# Changes to a minibinder against a cupin type-2 domain protein

The starting design was a 94-residue minibinder directed at a cupin type-2 domain-containing protein from the Nitrospinae/Tectomicrobia group. All structures and outcomes below were computed, not measured, and real binding may differ.

Target sequence: MGFHKWDDFPRRPNIRKGTWRRVIATENVTVQRGEMEPGVTFDGSVHRHPEDQMIIVLEGKMRIRIGDEEDWIDPGDVAVIPGNVFHGGVGVGSDGAEYIEIISGGRMDYLPGYVGPPKNEFKGPGE

Starting design: DEEFKVLIENDIYEHRSPYIMTLENLKAFVEALSELFDKKLSSIEKKIDNDRFYIEPGDYYEVYIELDGKVSAVFSSKETLKELVETLKKELNQ

A model of the two together, with the target as the first chain:
């Protein structure tokens, strides 16, 4: 509740080297502010989870695979990822990217101290 | 038929996930990590029937675990995985 600044939330590494995340969540919505440094590499892996997800690019650009489709997202534009559809980052612009992810529901697996099954199901390059 | 519950720490998310492994899976998992460490491999893959472990070193090791047709991933420090291996070796030697 209330008004919050992203700088007050911990900046933590994300899955890929050179990527970072900050998370604000309620019981019903999770919002993640992501950063991708220039030159981040992608191995083609994708994942899925039951929650719907939207990605809004703030600066730079990023390329996302959603199911069988793949495209760039420019600042101000949105990617819509229905629940249980495989998706993942596949590219980043030469200046990197900053983006917002909105995920339906509270992502309990983002809490330090969570004990339970992994929520993300993965596919590629370990496949 | 014997099953083992292996609790693996994900150091990126600071959480822990259980994996149910047969004895064959457990031995293959321990062998994969031990070979990766001892031989300083850039990756390793172990397959047991339809199950699979695929592991890549890094700042966080990427541990892909395929059991019962579902692939999950754990991102763990080298220290986390070394401690896990030592624990699992002790259990296998009982």
């Amino acid at each position: 509740m209330g008004f919050h600044k992203w700088d007050d939330f911990p900046r933590r590494p994300n899955i890929r080297k050179g990527t970072w995340r900050r998370v604000i969540a309620t019981e019903n919505v999770t919002v993640q502010r992501g950063e991708m440094e220039p030159g981040v590499t992608f191995d083609g892996s994708v994942h899925r989870h039951p929650e719907d997800q939207m990605i809004i690019v703030l600066e730079g650009k990023m390329r996302i695979r959603i199911g069988d489709e793949e495209d760039w997202i420019d600042p101000g534009d949105v990617a819509v990822i229905p629940g249980n559809v495989f998706h993942g980052g596949v590219g980043v612009g030469s200046d990197g990217a900053e983006y917002i992810e909105i995920i339906s529901g509270g992502r309990m697996d983002y809490l330090p101290g969570y004990v339970g099954p992994p929520k993300n199901e993965f596919k590629g390059p370990g496949e | 038929d014997e099953e083992f519950k292996v609790l693996i720490e994900n150091d990126i998310y600071e959480h822990r996930s259980p994996y149910i492994m047969t004895l064959e899976n457990l031995k293959a998992f321990v062998e994969a990590l031990s070979e990766l460490f001892d031989k300083k491999l850039s990756s390793i893959e172990k397959k047991i029937d339809n199950d699979r472990f695929y592991i890549e070193p890094g700042d966080y090791y990427e541990v892909y675990i395929e059991l019962d047709g579902k692939v999950s991933a754990v991102f763990s420090s080298k220290e986390t995985l070394k401690e896990l291996v030592e624990t699992l070796k002790k259990e296998l030697n009982q």

The binder sat mostly against target loops. Its second strand ran along target Gly113 to Gly116, with backbone hydrogen bonds from Glu14 and Arg16. Just before that strand, binder Ile12 and Tyr13 lay against target Ile15 and Arg21. The binder's sixth strand met target Phe122, while binder Arg52, Tyr54 and Tyr64 reached Gly126 in the target's tail. Each mutant was compared with the parent sequence, meaning the best design up to that point.

## Mutant 1

With glutamate in place of His15, glutamate in place of Arg52 and glutamine in place of Tyr64, the binder was predicted to bind less strongly than the parent sequence. The model could not place it with confidence. His15 had packed against target Asp109 and Tyr114, Arg52 had hydrogen-bonded to the backbone of target Gly126, and Tyr64 had covered target Phe122. A negative charge beside Asp109 may have been unfavorable, but no change was tested alone.

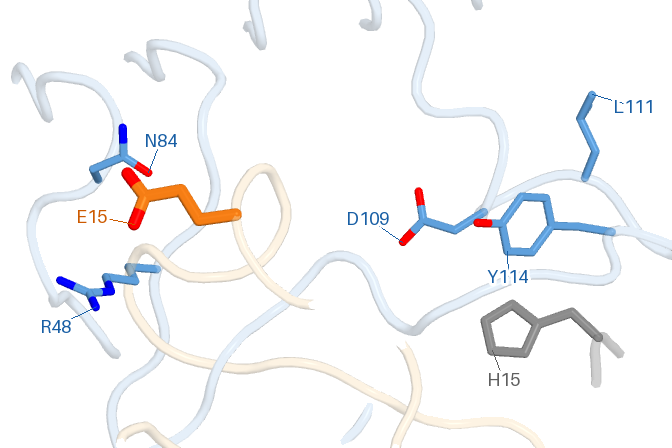
Glutamate in place of His15, overlaid on the parent's pose near target Asp109, Leu111 and Tyr114, with the old side chain gray, the new one orange and target residues blue. Here and below, any dashes link polar atoms that lie close in one sampled model; the description keeps to bonds found in a majority of the models.

## Mutant 2

The mutant with lysine in place of His15 and valine in place of Phe75 lost predicted affinity. No reliable pose emerged. Lysine might have complemented target Asp109, but it lacks the ring that had rested on target Tyr114. Valine was perhaps too short to reach target Ile15 and Phe122 as Phe75 had.

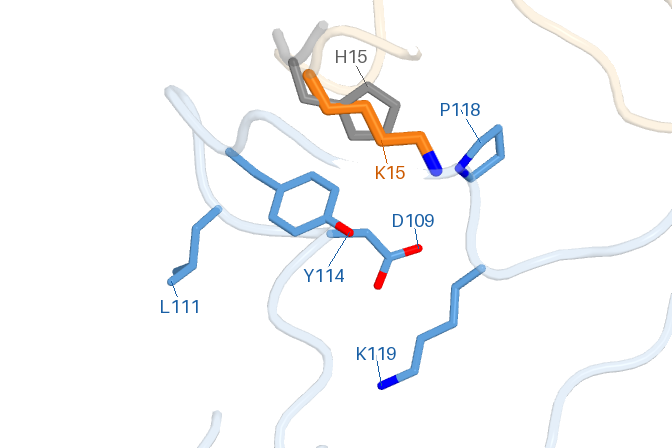
Lysine in place of His15, overlaid on the parent's pose near target Asp109, Leu111 and Tyr114.

## Mutant 3

In the model, serine in place of Tyr54 appeared to compromise binding. The binder's position became uncertain. Tyr54 had lain against target Gly126, and glycine leaves its backbone exposed for a flat ring to cover. Serine probably could not supply that surface.

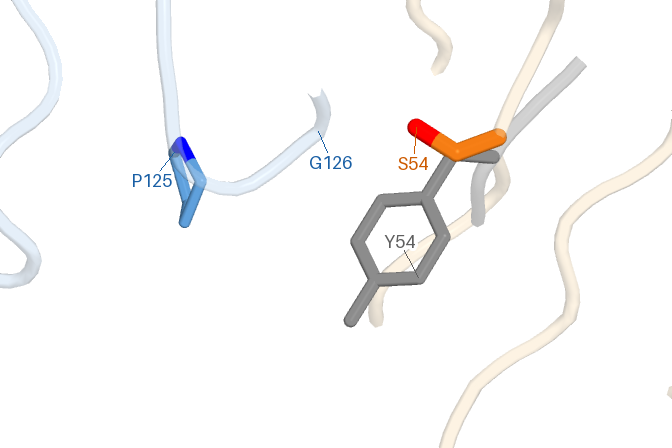
Serine in place of Tyr54, overlaid on the parent's pose near target Pro125 and Gly126.

## Mutant 4

With asparagine in place of His15 and aspartate in place of Asn25, predicted recognition of the target was poorer. No dependable complex was obtained. His15 had hydrogen-bonded to the backbone of target Asp109, which asparagine could in principle also do, and Asn25, in the binder's first helix, had no lasting target contact. The contacts did not reveal which change was responsible.

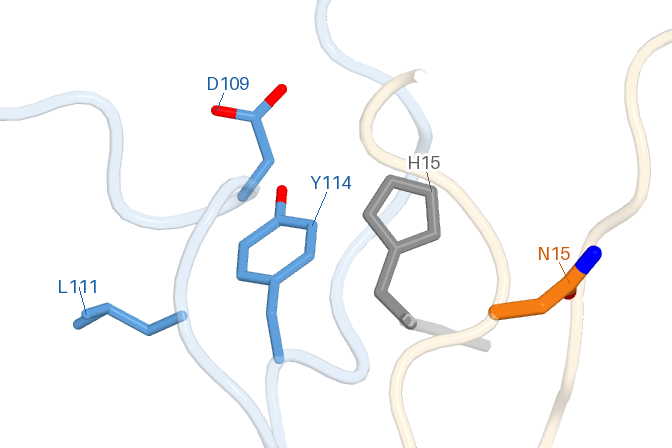
Asparagine in place of His15, with target Asp109, Leu111 and Tyr114.

## Mutant 5

Methionine in place of Tyr19 and asparagine in place of Ser72 gave a binder expected to bind less strongly than the parent sequence. Its placement was unresolved. Ser72 had packed against target Pro118, which Tyr19 only grazed. A longer polar amide may have suited the nonpolar proline ring poorly, though the loss of the tyrosine could also have mattered.

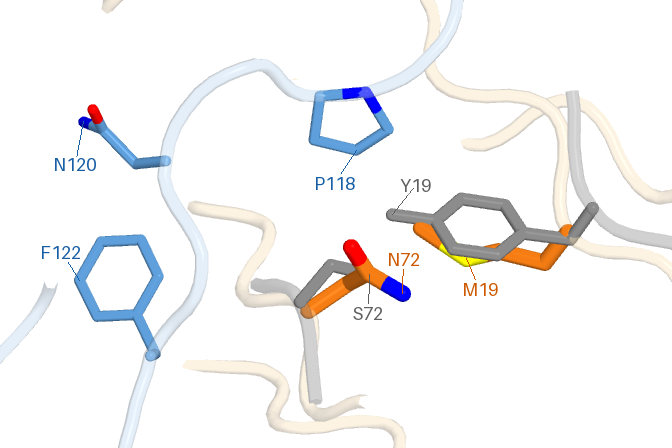
Asparagine in place of Ser72 and methionine in place of Tyr19, with target Pro118, Asn120 and Phe122.

## Mutant 6

The mutant with leucine in place of Tyr13, arginine in place of Tyr19 and phenylalanine in place of Tyr54 lost affinity in the prediction. It settled into no trustworthy pose. Tyr13 had spanned target Ile15, Arg21 and Tyr110, a mixed surface that suits an aromatic ring and that leucine might cover less well. Tyr54 also gave up its hydroxyl and position 19 gained a charge, so the cause stayed open.

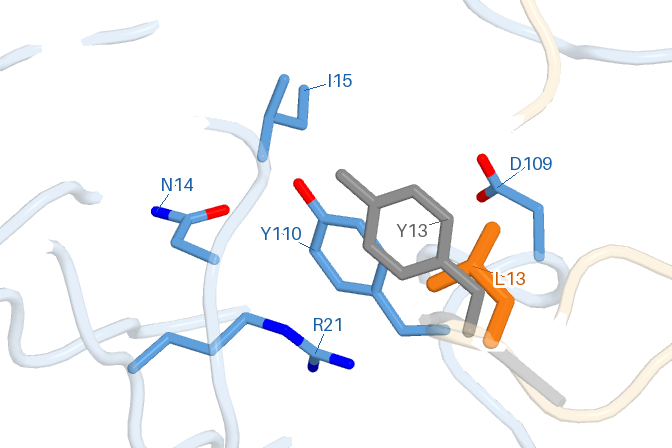
Leucine in place of Tyr13, overlaid on the parent's pose near target Ile15, Arg21 and Tyr110.

## Mutant 7

Phenylalanine in place of Ser17, serine in place of Tyr54 and leucine in place of Phe75 appeared to compromise predicted binding. The model found no convincing arrangement. Ser17 had fitted against target Pro118 and hydrogen-bonded to the backbone of target Gly116, where a ring might be crowded. However, serine at position 54 had already been unfavorable alone and could account for the result.

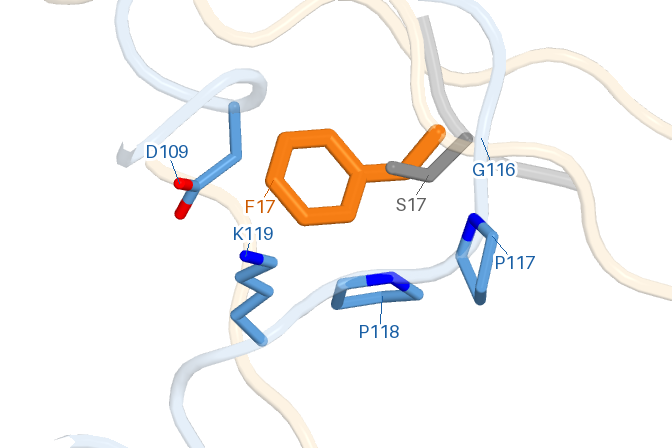
Phenylalanine in place of Ser17, with target Gly116, Pro117 and Pro118.

## Mutant 8

With alanine in place of Pro18 and threonine in place of Ser72, modelled recognition of the target was better. Pro18 had only packed against target Gly116, whereas Ala18 also formed a backbone hydrogen bond with it. Proline has no backbone NH to donate, so alanine plausibly improved the strand pairing, although the changes were not separated. Thr72 stayed against target Pro118. Binder Arg16 gained contact with target Val115, while Ser17 lost its contacts with target Gly116 and Pro118. Both changes entered the parent sequence.

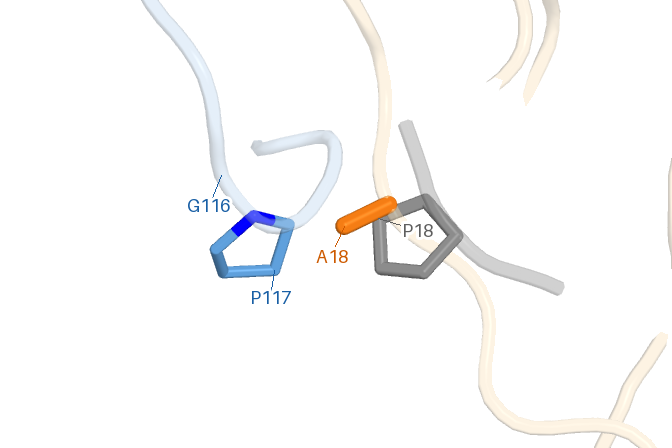
Alanine in place of Pro18, with target Gly116 and Pro117.

## Mutant 9

Lysine in place of Glu66 gave a binder predicted to bind far less strongly than the parent sequence. No credible pose remained. Glu66, on the binder's fifth strand, had made no persistent contact with the target, so the contacts did not explain the loss. The charge reversal may have disturbed the binder's own sheet or its longer-range electrostatics.

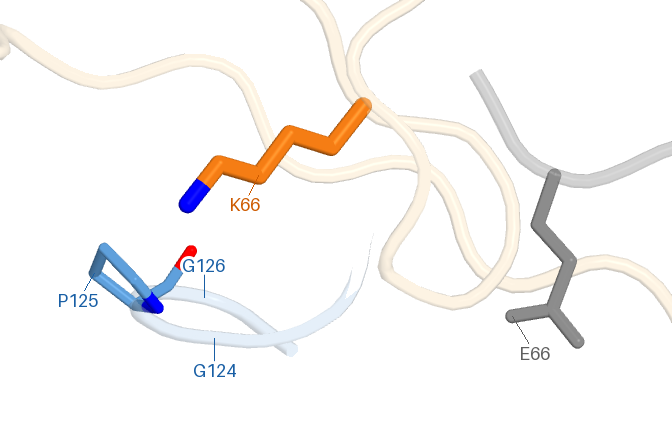
Lysine in place of Glu66, overlaid on the parent's pose near target Gly124, Pro125 and Gly126.

## Mutant 10

The mutant with phenylalanine in place of Tyr19 and leucine in place of Phe75 lost computed affinity. Phe19 rested on target Pro118, as Tyr19 did in the parent sequence. Leu75 kept target Ile15 but no longer reached target Phe122, and binder Ile12 lost target Asn14. Binder Ser17 regained target Pro118 and Arg52 bonded to the backbone of target Pro125, but these gains apparently did not offset the reduced packing or the missing hydroxyl.

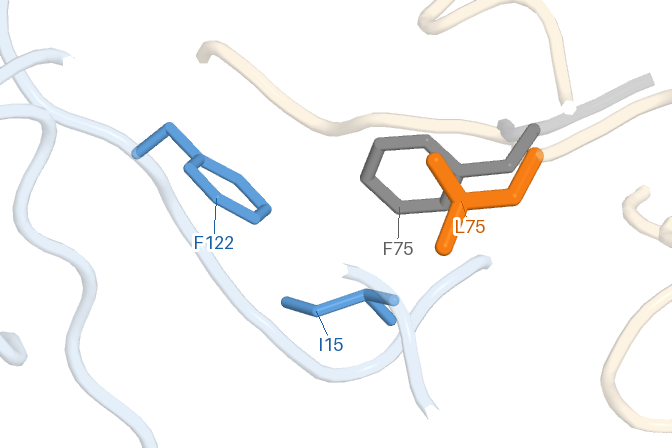
Leucine in place of Phe75, with target Ile15 and Phe122.

## Mutant 11

In the prediction, aspartate in place of Ile12 and glutamine in place of Tyr54 appeared to compromise binding severely. The complex could not be modelled with confidence. Ile12 had packed against target Asn14 and Ile15, and Tyr54 against target Pro125 and Gly126. Placing a charge beside the nonpolar isoleucine and taking the ring off the tail were both plausible costs.

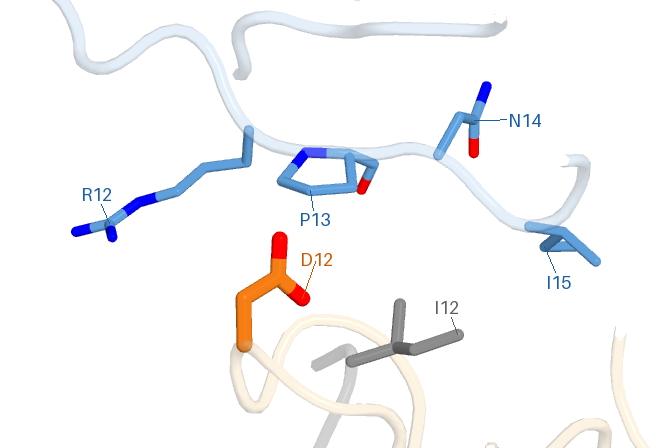
Aspartate in place of Ile12, with target Arg12, Pro13, Asn14 and Ile15.

## Mutant 12

With tyrosine in place of Val71, predicted recognition of the target was poorer. Tyr71 kept valine's backbone hydrogen bond and packing with target Phe122, and also touched target Lys123 and Gly124. Meanwhile, binder Arg52 and Tyr54 both lost target Gly126. The large ring may have shifted the target's tail, trading established contacts for less useful ones.

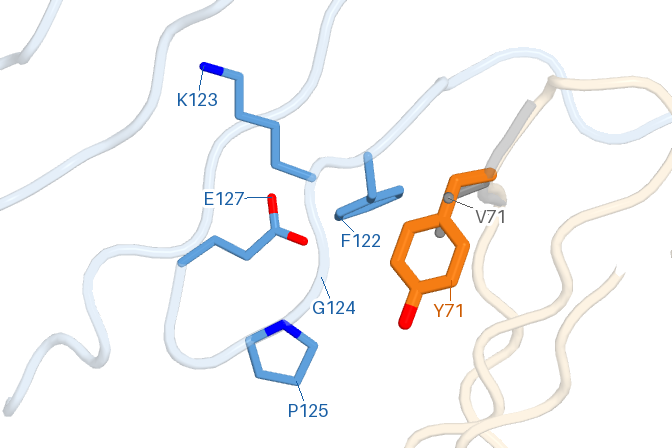
Tyrosine in place of Val71, with target Phe122, Lys123, Gly124 and Pro125.

## Mutant 13

With isoleucine in place of Tyr19, serine in place of Arg52 and phenylalanine in place of Tyr64, the binder was expected to bind far less strongly than the parent sequence. Its position on the target was undetermined. Tyr19 had covered target Pro118, Arg52 had bonded to the backbone of target Gly126, and Tyr64 had packed against target Phe122. Serine was probably too short to hold the tail, but its share of the loss was unknown.

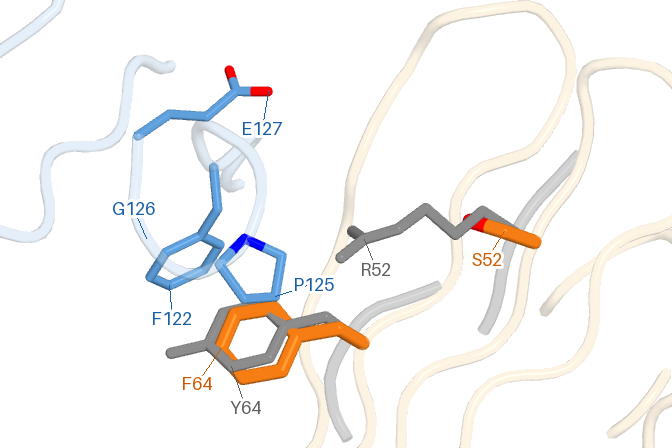
Phenylalanine in place of Tyr64 and serine in place of Arg52, with target Phe122, Pro125 and Gly126.

## Mutant 14

The mutant with alanine in place of Ile12, asparagine in place of His15 and threonine in place of Val71 gained predicted affinity. Asn15 kept histidine's hydrogen bond to the backbone of target Asp109, added one to that of Leu111, and lay against target Gly113 and Tyr114. Ala12 gave up isoleucine's packing but retained its backbone bond to target Arg21. Thr71, similar in shape to valine, held target Phe122 as before. Binder Ser17 regained target Pro118, Arg52 moved its bond from target Gly126 to Pro125, and Glu56 came near the like-charged target Asp43.

The short amide seemed to suit this loop, but asparagine had also been present in the less favorable mutant 4, so it could not take sole credit. All three changes were carried forward.

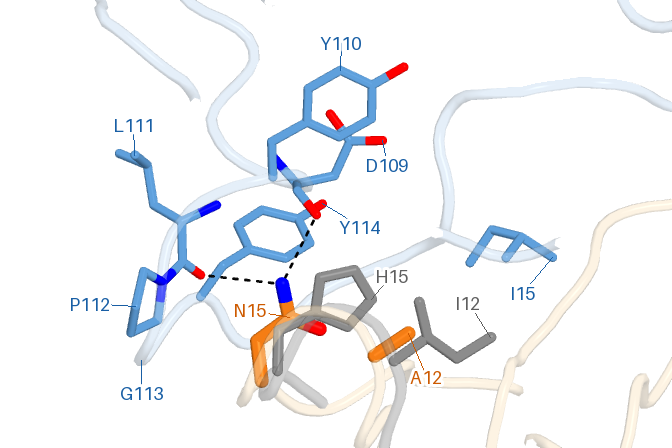
Asparagine in place of His15 and alanine in place of Ile12, with target Ile15, Asp109, Leu111 and Tyr114.

## Mutant 15

Tyrosine in place of Ala12, glutamine in place of Asn15 and valine in place of Gly69 appeared to compromise modelled binding severely. No reliable pose was found. Glutamine's extra methylene may have misaligned the amide that had bonded to target Asp109 and Leu111, and tyrosine may have crowded the approach to target Arg21. Gly69 had only brushed target Glu121, but valine there could have strained the binder's loop.

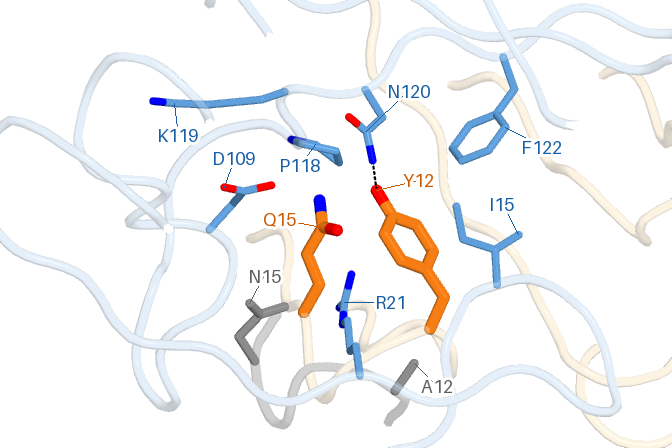
Glutamine in place of Asn15 and tyrosine in place of Ala12, with target Ile15, Arg21 and Asp109.

## Mutant 16

With lysine in place of Arg16, computed recognition of the target was poorer. Lys16 preserved the backbone hydrogen bonds to target Tyr114 and Gly116 and the packing against target Val115. Binder Glu56 was no longer close to target Asp43, which should have helped if anything. The contacts left this result unexplained.

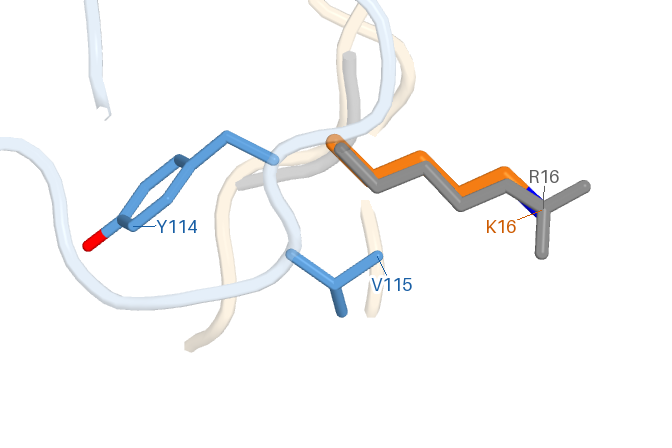
Lysine in place of Arg16, with target Tyr114 and Val115.

## Mutant 17

Lysine in place of Arg16, arginine in place of Lys70 and glutamine in place of Phe75 gave a binder predicted to bind less strongly than the parent sequence. Lys16 kept arginine's contacts. Lys70 had simply packed against target Glu121, whereas Arg70 added a salt bridge to it and a hydrogen bond to the backbone of target Lys119. Binder Glu62 also drew away from target Asp43. Gln75 still touched target Ile15, but its polar amide was probably a poorer partner than phenylalanine. That cost, or the lysine already unfavorable alone, may have outweighed the gains.

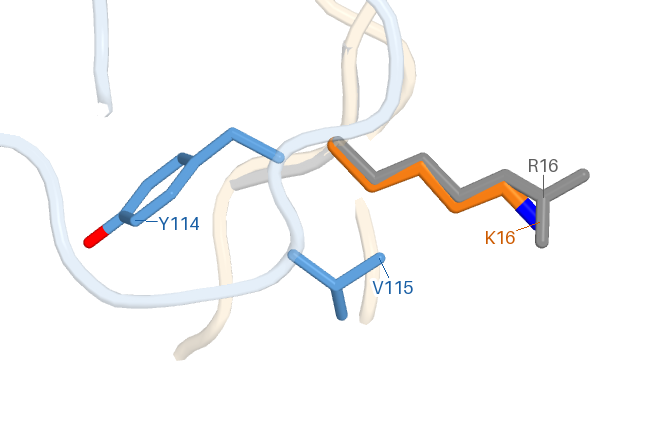
Lysine in place of Arg16, with target Tyr114 and Val115.

## Mutant 18

The mutant with lysine in place of Arg16, alanine in place of Ser17 and glutamine in place of Asp59 gained affinity in the model. Asp59, in a binder loop, had only rested against target Lys17. Gln59 kept that contact, packed against target Arg16 and hydrogen-bonded to the backbones of target Asn14 and Arg16, suggesting that a longer, neutral amide reached this loop better. Ala17 stayed on target Pro118, and binder Glu14 gained packing against target Arg12. Binder Lys16 made the same contacts as arginine and had been unfavorable alone, so the gain probably came from one or both of its companions. All three joined the parent sequence.

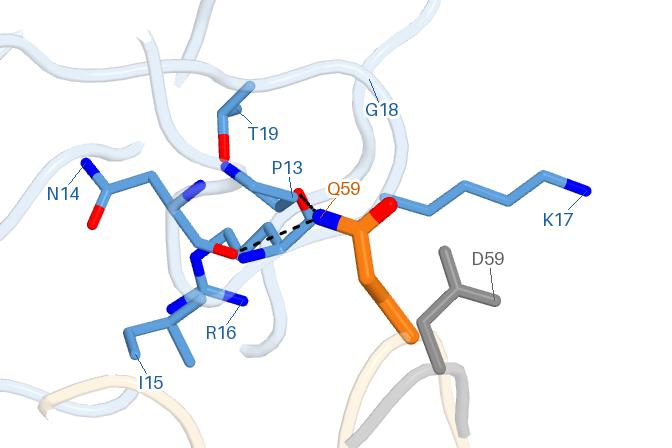
Glutamine in place of Asp59, with target Asn14, Ile15, Arg16 and Lys17.

## Mutant 19

Lysine in place of Gly58 appeared to boost predicted binding. Gly58 had made no consistent target contact, whereas Lys58 formed a salt bridge with target Asp43. That aspartate had faced binder Glu56 and Glu62, so a positive charge probably eased an unfavorable patch, and Glu56 was no longer close to it. Binder Gln59 shifted a hydrogen bond from the backbone of target Arg16 to that of Ile15, and Glu14 lost its packing against target Arg12. The change was kept.

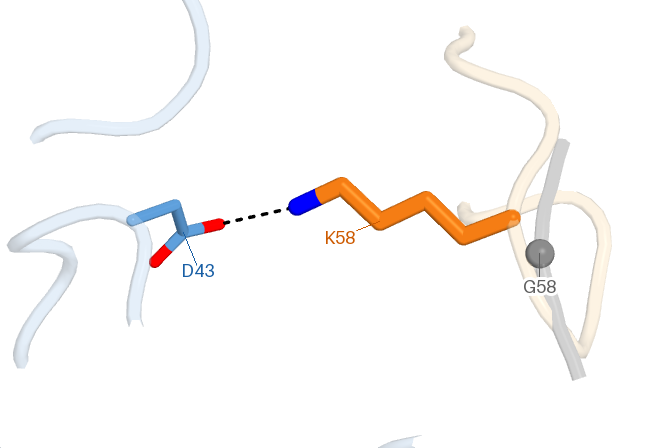
Lysine in place of Gly58, with target Asp43.

## The best design

Mutant 19 was the best overall, with a confidently modelled interface and far better predicted binding than the start. It carried Ala12, Asn15, Lys16, Ala17, Ala18, Lys58, Gln59, Thr71 and Thr72.

Final sequence: DEEFKVLIENDAYENKAAYIMTLENLKAFVEALSELFDKKLSSIEKKIDNDRFYIEPKQYYEVYIELDGKTTAVFSSKETLKELVETLKKELNQ

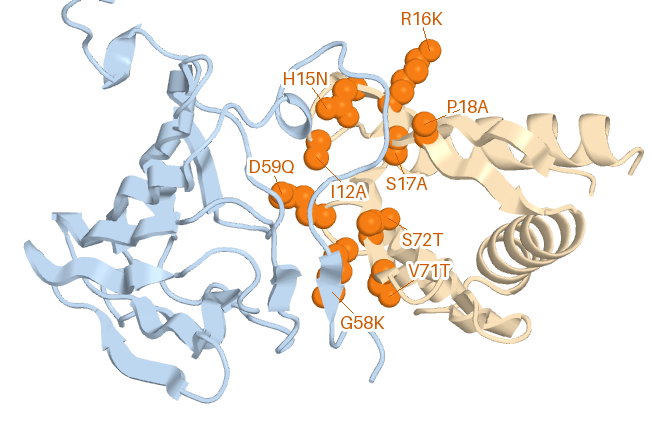
The whole final complex, with the target pale blue, the binder pale orange and side chains that differ from the start as orange spheres.

## What the target wanted from a binder

The predictions favored backbone pairing from binder positions 14, 16 and 18 to target Gly113, Tyr114 and Gly116, and from position 71 to target Phe122. The preferred designs had small residues at binder positions 12, 17 and 18, with a free backbone NH at 18, and compact threonines at 71 and 72. Neutral amides at binder positions 15 and 59 bonded to exposed target backbone, around Asp109 and Asn14 respectively. Most of these preferences came from combined changes, whereas lysine at 58, facing target Asp43, improved the prediction alone.

The favored designs also retained binder Tyr13 and Phe75 against target Ile15, Tyr19 on target Pro118, Tyr64 on target Phe122, and Arg52 and Tyr54 along the target's tail. Binder Glu14 kept its salt bridge to target Arg12.

The clearest changes to avoid, each unfavorable alone in the model, were serine at binder position 54, tyrosine at 71 and, most strongly, lysine at 66. Lysine at 16 was also unfavorable alone, despite remaining in the best design. With less certainty, the predictions argued against bulk at 12 or 17 and against charge at 12 or 15. New contacts did not guarantee better predicted binding, particularly when existing ones were lost.